Target, the C-P lyase protein PhnG: MNGSSNLPADLCSIIMRMDKGSGESLLGLIGGEELAMVKEPETGLLMMTARDSFDTDFYLGEVLVSTAEVQYRGKSGYAMLMGDEPERALMAASVEAILQTDNDDLKEQLRRFMAEEGEKIKAAQEKEDALVAKTIVSFESMDRK

Starting binder, a 63-residue minibinder: SEILREILEALREQLDNGDPTDFMEATFERARELFEQGGDPDDVMELVVMTLSMIEGQKRRNQ

Predicted starting complex, target first:
């Protein structure tokens, strides 16, 4: 795992898809750290429009999102996740904050934890992807005019 | 899905080294392409939400 300035999308996806027991394990792994909530994690509706930056018909409407923001050793972590998942948003924000620090031991433990969870999710996804293989073969329709 | 992850990681460097608006536009273009390919609408929405999460996170780090 590199030391990028944002939570890698892979880790965010893993946190969204891991089972509840894995979430409890993640919380146990970081539970000894002085993580401080900036505010209570919350769930709300986000209006999504593409009218400002794009001349397209792409419209998503309203989507339910959960958000969290934490402080850890002077670093701010933030996450916005789809769905009513405030606890997972808190986990993601916490991981993002930790990854910005020089706590190399904890960062390595998190990296190993996420790699193991990612492999479990990947195996489950491979079975599901057999059902959606046709989506990939329609790539030529992506050209716009 | 793994496709979503790959898209976001490929575009993440644009956010780290560039204008958040350019990153957002590139990501939304990929979301539109996935939707037109018959992609799962929930995956497309998730890509957009993750994009916004990364932009909001960067704003907070820059404060």
């Amino acid at each position: 795992m590199n030391g990028s300035s944002n939570l890698p999308a892979d880790l965010c996806s893993i946190i969204m898809r891991m089972d509840k027991g894995s979430g409890e394990s993640l919380l146990g792994l970081i539970g000894g750290e002085e993580l401080a909530m900036v505010k209570e994690p919350e769930t709300g509706l986000l209006m999504m429009t593409a009218r400002d930056s794009f001349d397209t018909d792409f419209y998503l409407g309203e989507v339910l999102v959960s958000t969290a923001e934490v402080q850890y050793r002077g670093k701010s972590g933030y996450a916005m996740l789809m769905g009513d998942e405030p606890e997972r948003a808190l986990m993601a924000a916490s991981v993002e904050a930790i990854l910005q620090t020089d706590n190399d031991d904890l960062k390595e433990q998190l990296r190993r934890f996420m790699a193991e969870e990612g492999e479990k999710i990947k195996a489950a996804q491979e079975k599901e992807d057999a059902l959606v293989a046709k989506t990939i073969v329609s790539f030529e329709s992506m050209d716009r005019k | 899905s793994e496709i979503l992850r790959e898209i976001l990681e490929a575009l993440r460097e644009q956010l780290d080294n560039g204008d958040p608006t350019d990153f957002m536009e590139a990501t939304f273009e990929r979301a539109r392409e996935l939707f037109e390919q018959g992609g799962d609408p929930d995956d497309v929405m998730e890509l957009v939400v993750m994009t916004l999460s990364m932009i909001e996170g960067q704003k907070r780090r820059n404060q």

The binder's third helix lies across the target's strands, touching Leu60, Val63, Val65, Tyr78, Met80 and Met82. The target's Asp10, Arg17, Glu69 and Glu96 offer salt bridges around this largely hydrophobic surface. All structures and binding effects are computed estimates, untested by experiment. Each round swaps residues in the template, the best binder so far.

## Round 1

With glutamate 29 to aspartate and glutamate 46 to leucine, predicted affinity is lower than the template's. No reliable placement emerges. Binder Glu29 has no steady contact, so the likelier cost is Glu46's salt bridge to target Arg17, which leucine cannot form.

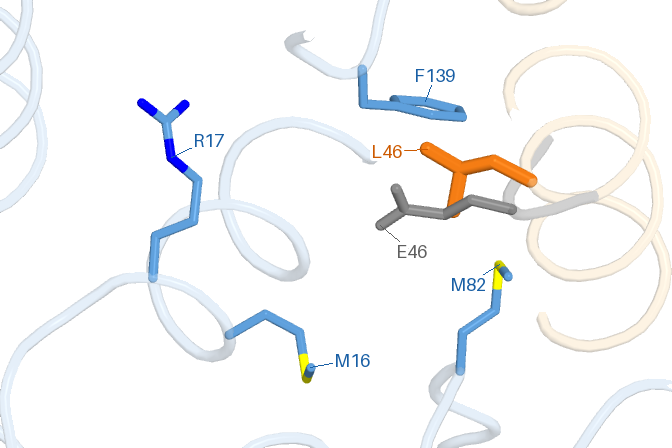
Glutamate 46 to leucine near target Met16, Arg17 and Met82, with the old side chain gray, the new orange and target residues blue. Each close-up shows one of several predicted models, with close polar atoms joined by dashes; the text goes by what most predictions agree on, which may be fewer bonds.

## Round 2

If the binder takes on arginine 5 to glutamine, glutamate 9 to glutamine and aspartate 16 to proline, engagement will likely be about the same. The binder shifts, and Gln9 meets target Leu7. Gln5 still touches target Asp10 without the old salt bridge, suggesting that pairing is dispensable.

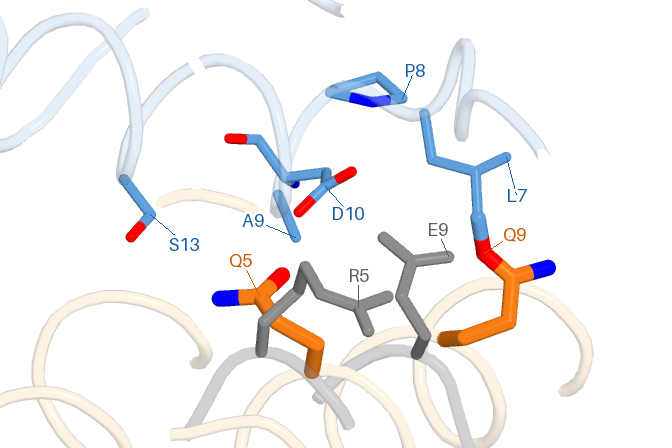
Arginine 5 and glutamate 9 to glutamine, near target Leu7, Ala9 and Asp10.

## Round 3

The set of leucine 8 to lysine, glutamate 33 to aspartate and glycine 57 to aspartate is predicted to underperform the template. Its position is uncertain. Binder Lys8 puts charge where leucine touched target Ala9, and Asp57 may repel target Glu96.

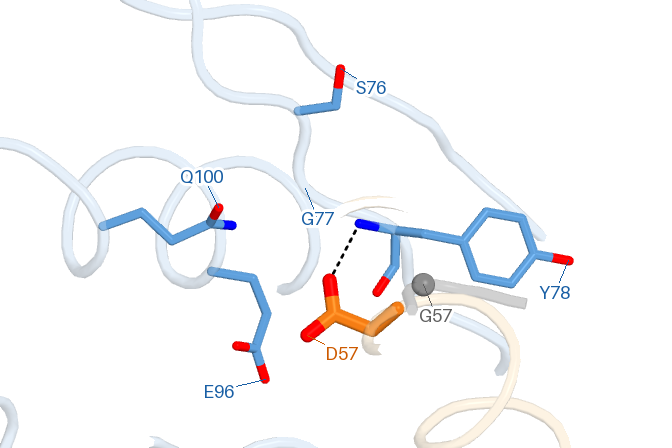
Glycine 57 to aspartate, near target Tyr78 and Glu96.

## Round 4

Modeled next are leucine 15 to glutamine and serine 53 to tyrosine, which appear to impair binding. The complex cannot be modeled reliably. Binder Leu15 has no steady contact, but Ser53 hydrogen-bonds to target Met80's backbone, where a ring may not fit.

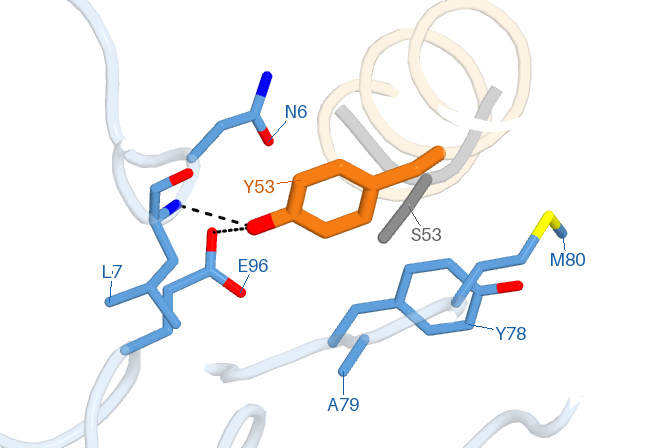
Serine 53 to tyrosine, near target Tyr78, Ala79 and Met80.

## Round 5

With glutamate 2 to phenylalanine, isoleucine 3 to asparagine and phenylalanine 28 to histidine, predicted affinity rises, making this the template. No new side chain makes steady contact, and position 28 gives up target Phe54. The gain may come from repositioning, as binder Arg12 and Asp16 now hydrogen-bond to target Ser4.

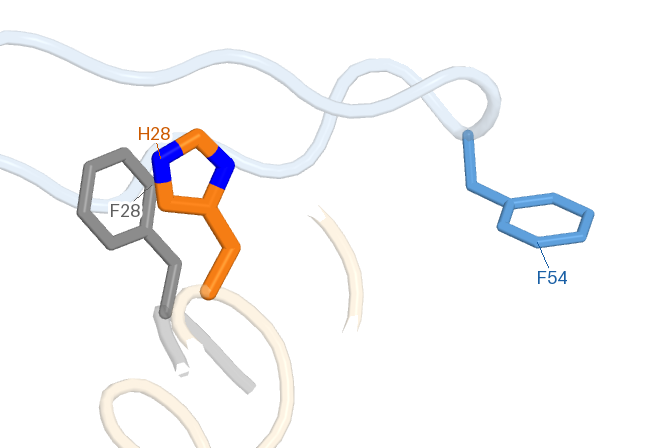
Phenylalanine 28 to histidine, with target Phe54.

## Round 6

For phenylalanine 23 to aspartate, glutamine 37 to alanine and methionine 54 to asparagine, predicted affinity is far higher, and all three carry forward. Binder Asp23 touches target Pro8 and hydrogen-bonds to Ala9's backbone, where phenylalanine made no steady contact. Position 54 moves from target Ala9 to Asn6, while 37 remains unengaged.

As the binder shifts, its Thr21 hydrogen-bonds to target Asn6 and its Ile7 reaches target Leu60. Polar groups seem to suit the target's exposed N-terminal loop, though no swap is isolated.

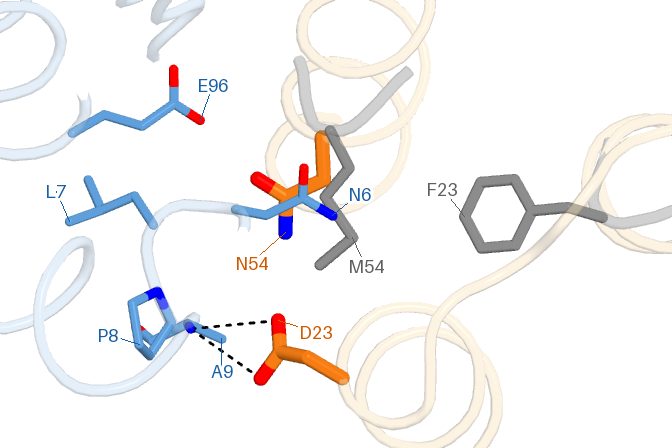
Methionine 54 to asparagine and phenylalanine 23 to aspartate, near target Asn6, Pro8 and Ala9.

## Round 7

With leucine 52 to isoleucine, arginine 60 to phenylalanine and arginine 61 to tryptophan, modeled affinity is far lower. Binder Ile52 lies closer against target Leu46 and Met80, and both rings find contacts. These apparently cannot replace the arginines' salt bridges to target Glu69 and Glu96, or Asp23's lost hydrogen bond to target Ala9.

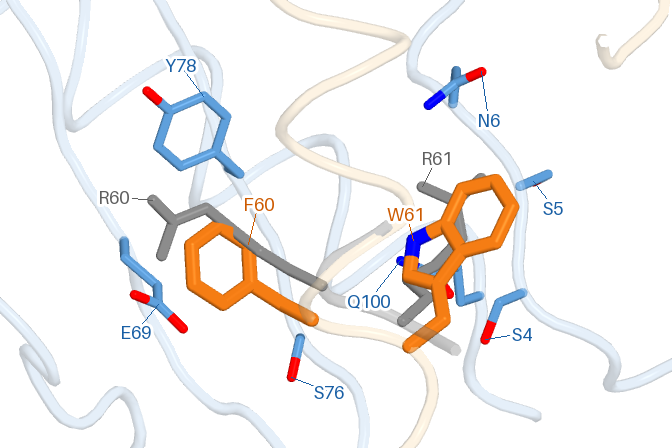
Arginine 61 to tryptophan and arginine 60 to phenylalanine, near target Asn6, Glu69 and Tyr78.

## Round 8

If the binder takes on glutamate 56 to phenylalanine and glycine 57 to methionine, engagement will likely be greatly impaired. Position 56 trades target Tyr78 for Met80, and Met57 reaches target Asn6, Tyr78 and Glu96. The added bulk may disturb the nearby arginines, as Arg61 loses its hydrogen bond to target Asn6.

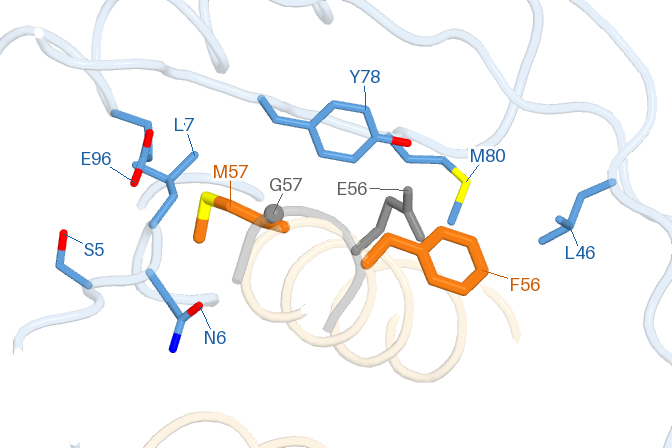
Glycine 57 to methionine and glutamate 56 to phenylalanine, near target Tyr78, Met80 and Glu96.

## Round 9

The set of valine 49 to alanine, methionine 50 to phenylalanine and arginine 61 to methionine is predicted to fall far below the template. No dependable pose results. Alanine probably underfills the binder's contact with target Val65, Met80, Leu81 and Met82, while phenylalanine may crowd target Ala9, Cys12 and Ser13. Methionine also forfeits the bridge to target Glu96.

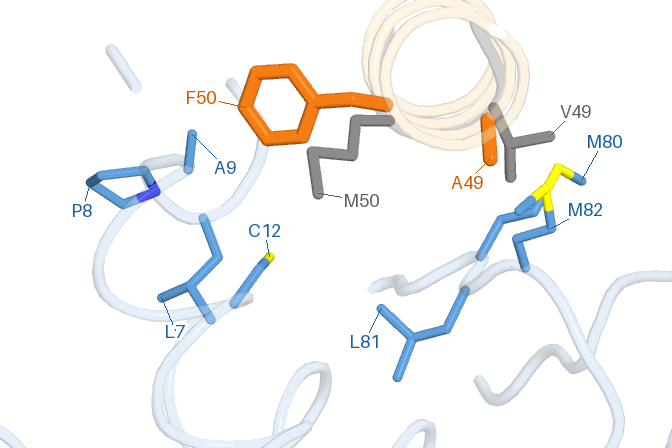
Valine 49 to alanine and methionine 50 to phenylalanine, near target Cys12, Met80 and Met82.

## Round 10

Modeled here are glutamate 46 to leucine, leucine 52 to tyrosine and arginine 61 to leucine, which appear to weaken binding. The binder shifts, with Tyr52 against target Leu46 and Met48. That seems poor compensation for losing the bridges to target Arg17 and Glu96, along with hydrogen bonds to the N-terminal loop.

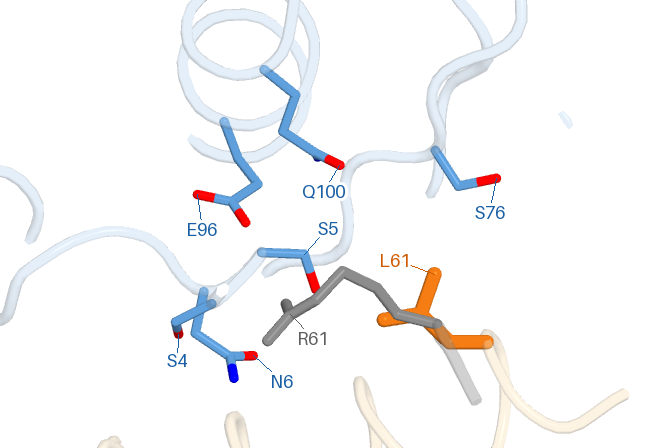
Arginine 61 to leucine, near target Ser5, Asn6 and Glu96.

## Round 11

With isoleucine 7 to tryptophan, leucine 52 to methionine and serine 53 to tryptophan, predicted affinity sinks far below the template's. Binder Trp7 leaves target Leu60 for Gly61 through Val63, and Met52 meets target Leu46 and Met48. Trp53 makes broad contact but loses serine's bond to target Met80. The bulk plausibly displaces the binder, whose Thr21 and Asp23 lose their loop hydrogen bonds.

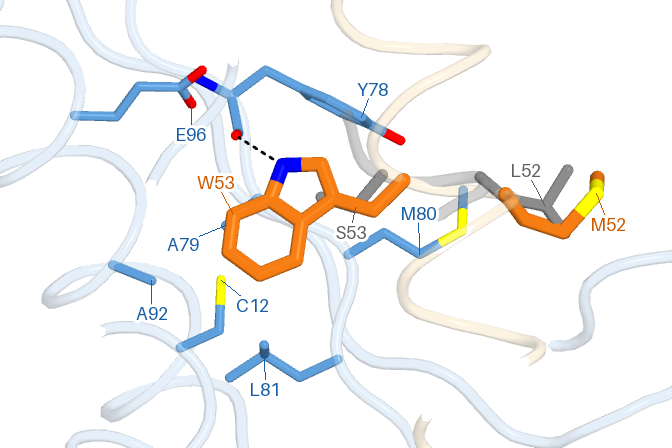
Serine 53 to tryptophan and leucine 52 to methionine, near target Cys12, Tyr78 and Met80.

## Round 12

For glutamate 6 to lysine and glycine 57 to isoleucine, predicted affinity is higher, and this becomes the template. Position 6 touches target Leu60 either way. Binder Ile57 rests against target Tyr78 and Glu96, where glycine only grazed Tyr78. It may fill that space and steady the helix, although methionine's similar contacts in round 8 show that filling it guarantees nothing.

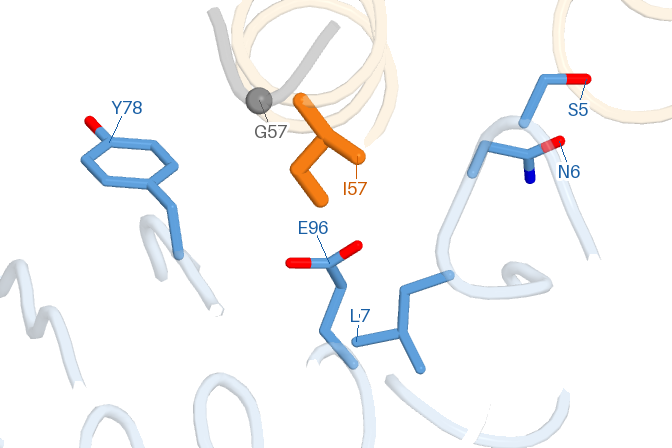
Glycine 57 to isoleucine, near target Tyr78 and Glu96.

## Round 13

With isoleucine 7 to tryptophan and arginine 61 to serine, modeled affinity is far lower. Binder Trp7 again leaves target Leu60, and Asn3 loses its backbone hydrogen bond to that residue. Serine seems too short and lacks the charge to keep arginine's links to target Ser4, Glu96 and Gln100.

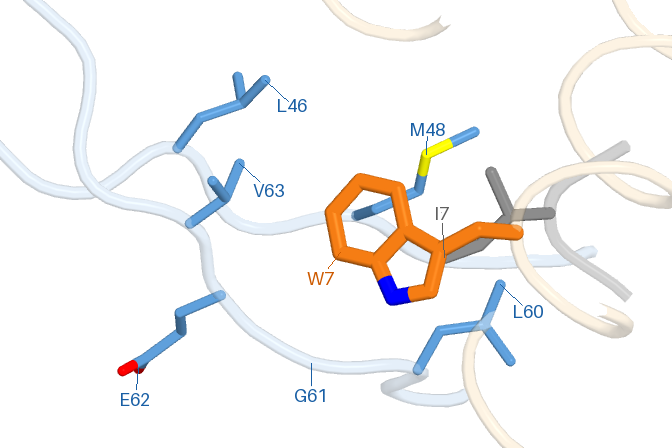
Isoleucine 7 to tryptophan, near target Met48, Leu60 and Val63.

## Round 14

If the binder takes on aspartate 23 to threonine, methionine 45 to threonine and arginine 61 to tyrosine, engagement will likely drop sharply. Binder Thr23 has no steady hold on the loop, and the shorter Thr45 misses target Met48. Tyr61 hydrogen-bonds to target Glu69 but abandons Glu96. Any of these losses could contribute.

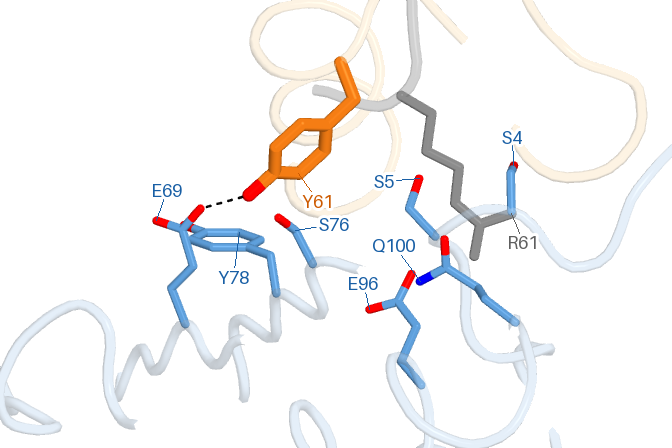
Arginine 61 to tyrosine, near target Glu69, Ser76 and Glu96.

## Round 15

The set of lysine 6 to asparagine, threonine 27 to valine and arginine 60 to leucine is predicted to trail the template. Binder Asn6 and Val27 only brush target Leu60 and Ala9, respectively. Leucine at 60 keeps target Tyr78 but cannot pair with Glu69, a plausible cost alongside weakened loop contacts.

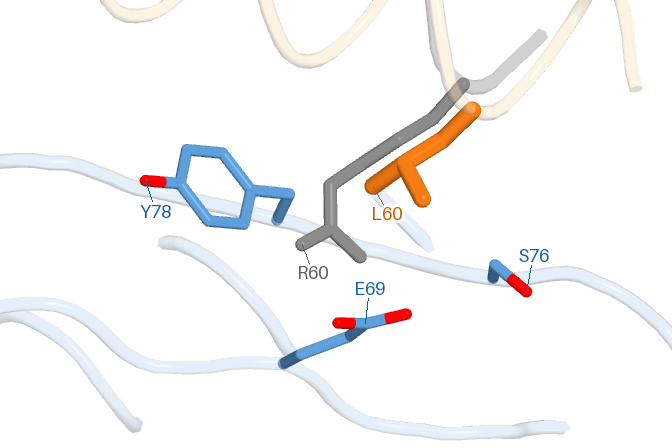
Arginine 60 to leucine, near target Glu69 and Tyr78.

## Round 16

Modeled now are valine 49 to alanine, methionine 50 to phenylalanine and isoleucine 57 to valine, which appear to impair binding severely. As in round 9, no trustworthy pose emerges. Binder Arg61 is intact this time, so suspicion falls on the shared swaps at 49 and 50, without separating them.

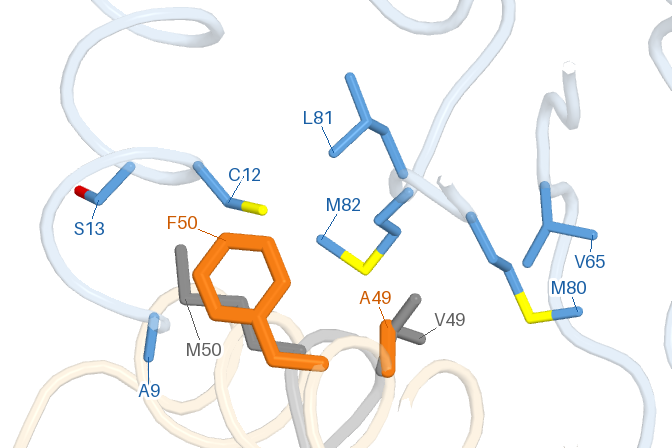
Methionine 50 to phenylalanine and valine 49 to alanine, near target Ser13, Val65 and Met82.

## Round 17

With asparagine 3 to methionine and isoleucine 57 to asparagine, predicted affinity falls below the template's. Binder Met3 touches target Leu60 but loses the backbone pairing. Asn57 keeps isoleucine's partners and adds a hydrogen bond to target Tyr78's backbone. However, the binder shifts and its Thr21 releases target Asn6, which may outweigh that gain.

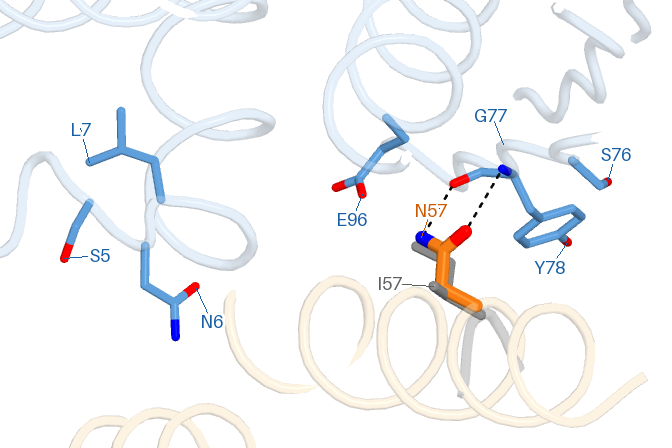
Isoleucine 57 to asparagine, near target Tyr78 and Glu96.

## Round 18

For phenylalanine 2 to isoleucine, aspartate 23 to arginine and methionine 45 to glutamine, predicted affinity is far lower. Position 2 loses only a faint contact. Binder Arg23 bridges to target Glu96 instead of holding Asn6, Pro8 and Ala9, while polar Gln45 scarcely reaches target Val63 and Met82. The new salt bridge apparently cannot offset these losses.

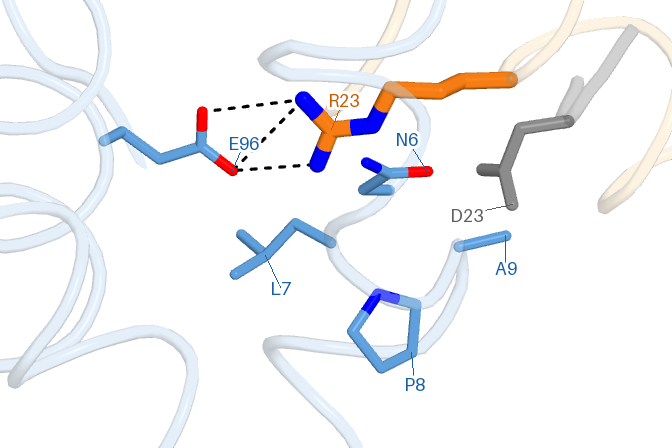
Aspartate 23 to arginine, near target Asn6, Ala9 and Glu96.

## What the predictions favor

The best design combines the swaps of rounds 5, 6 and 12, and is predicted to bind far better than the start, with a confidently modeled interface.

Final binder: SFNLRKILEALREQLDNGDPTDDMEATHERARELFEAGGDPDDVMELVVMTLSNIEIQKRRNQ

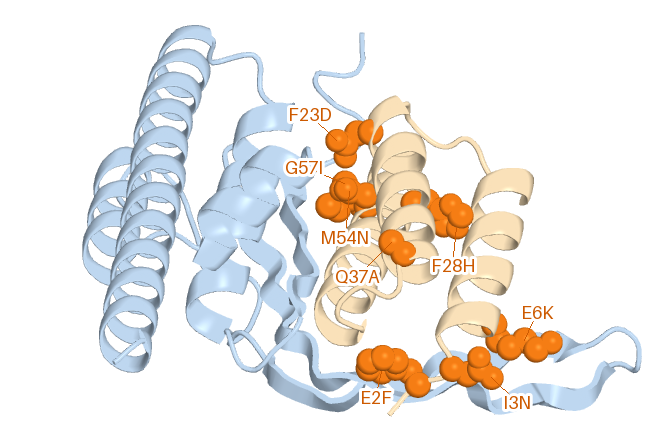
The final complex, with the target pale blue, the binder pale orange and side chains changed from the start as orange spheres.

Although every round changes several residues, the predictions consistently favor a hydrophobic center with polar anchors. The binder's Met45, Val49 and Met50 cover the target's strands and adjoining helix, while small Ser53 bonds to target Met80's backbone. Binder Ile7 meets target Met48 and Leu60, and Ile57 meets target Tyr78.

Around this center, the models favor an acid at binder position 46 for target Arg17, and arginines at 60 and 61 for target Glu69 and Glu96. Short polar side chains at binder positions 21, 23 and 54 hold the target's N-terminal loop.

The predictions argue against large rings at binder positions 7 and 53, alanine at 49 combined with phenylalanine at 50, polar replacements for Met45, and neutralizing the charged anchors. New contacts generally do not pay when they cost the hold on the loop.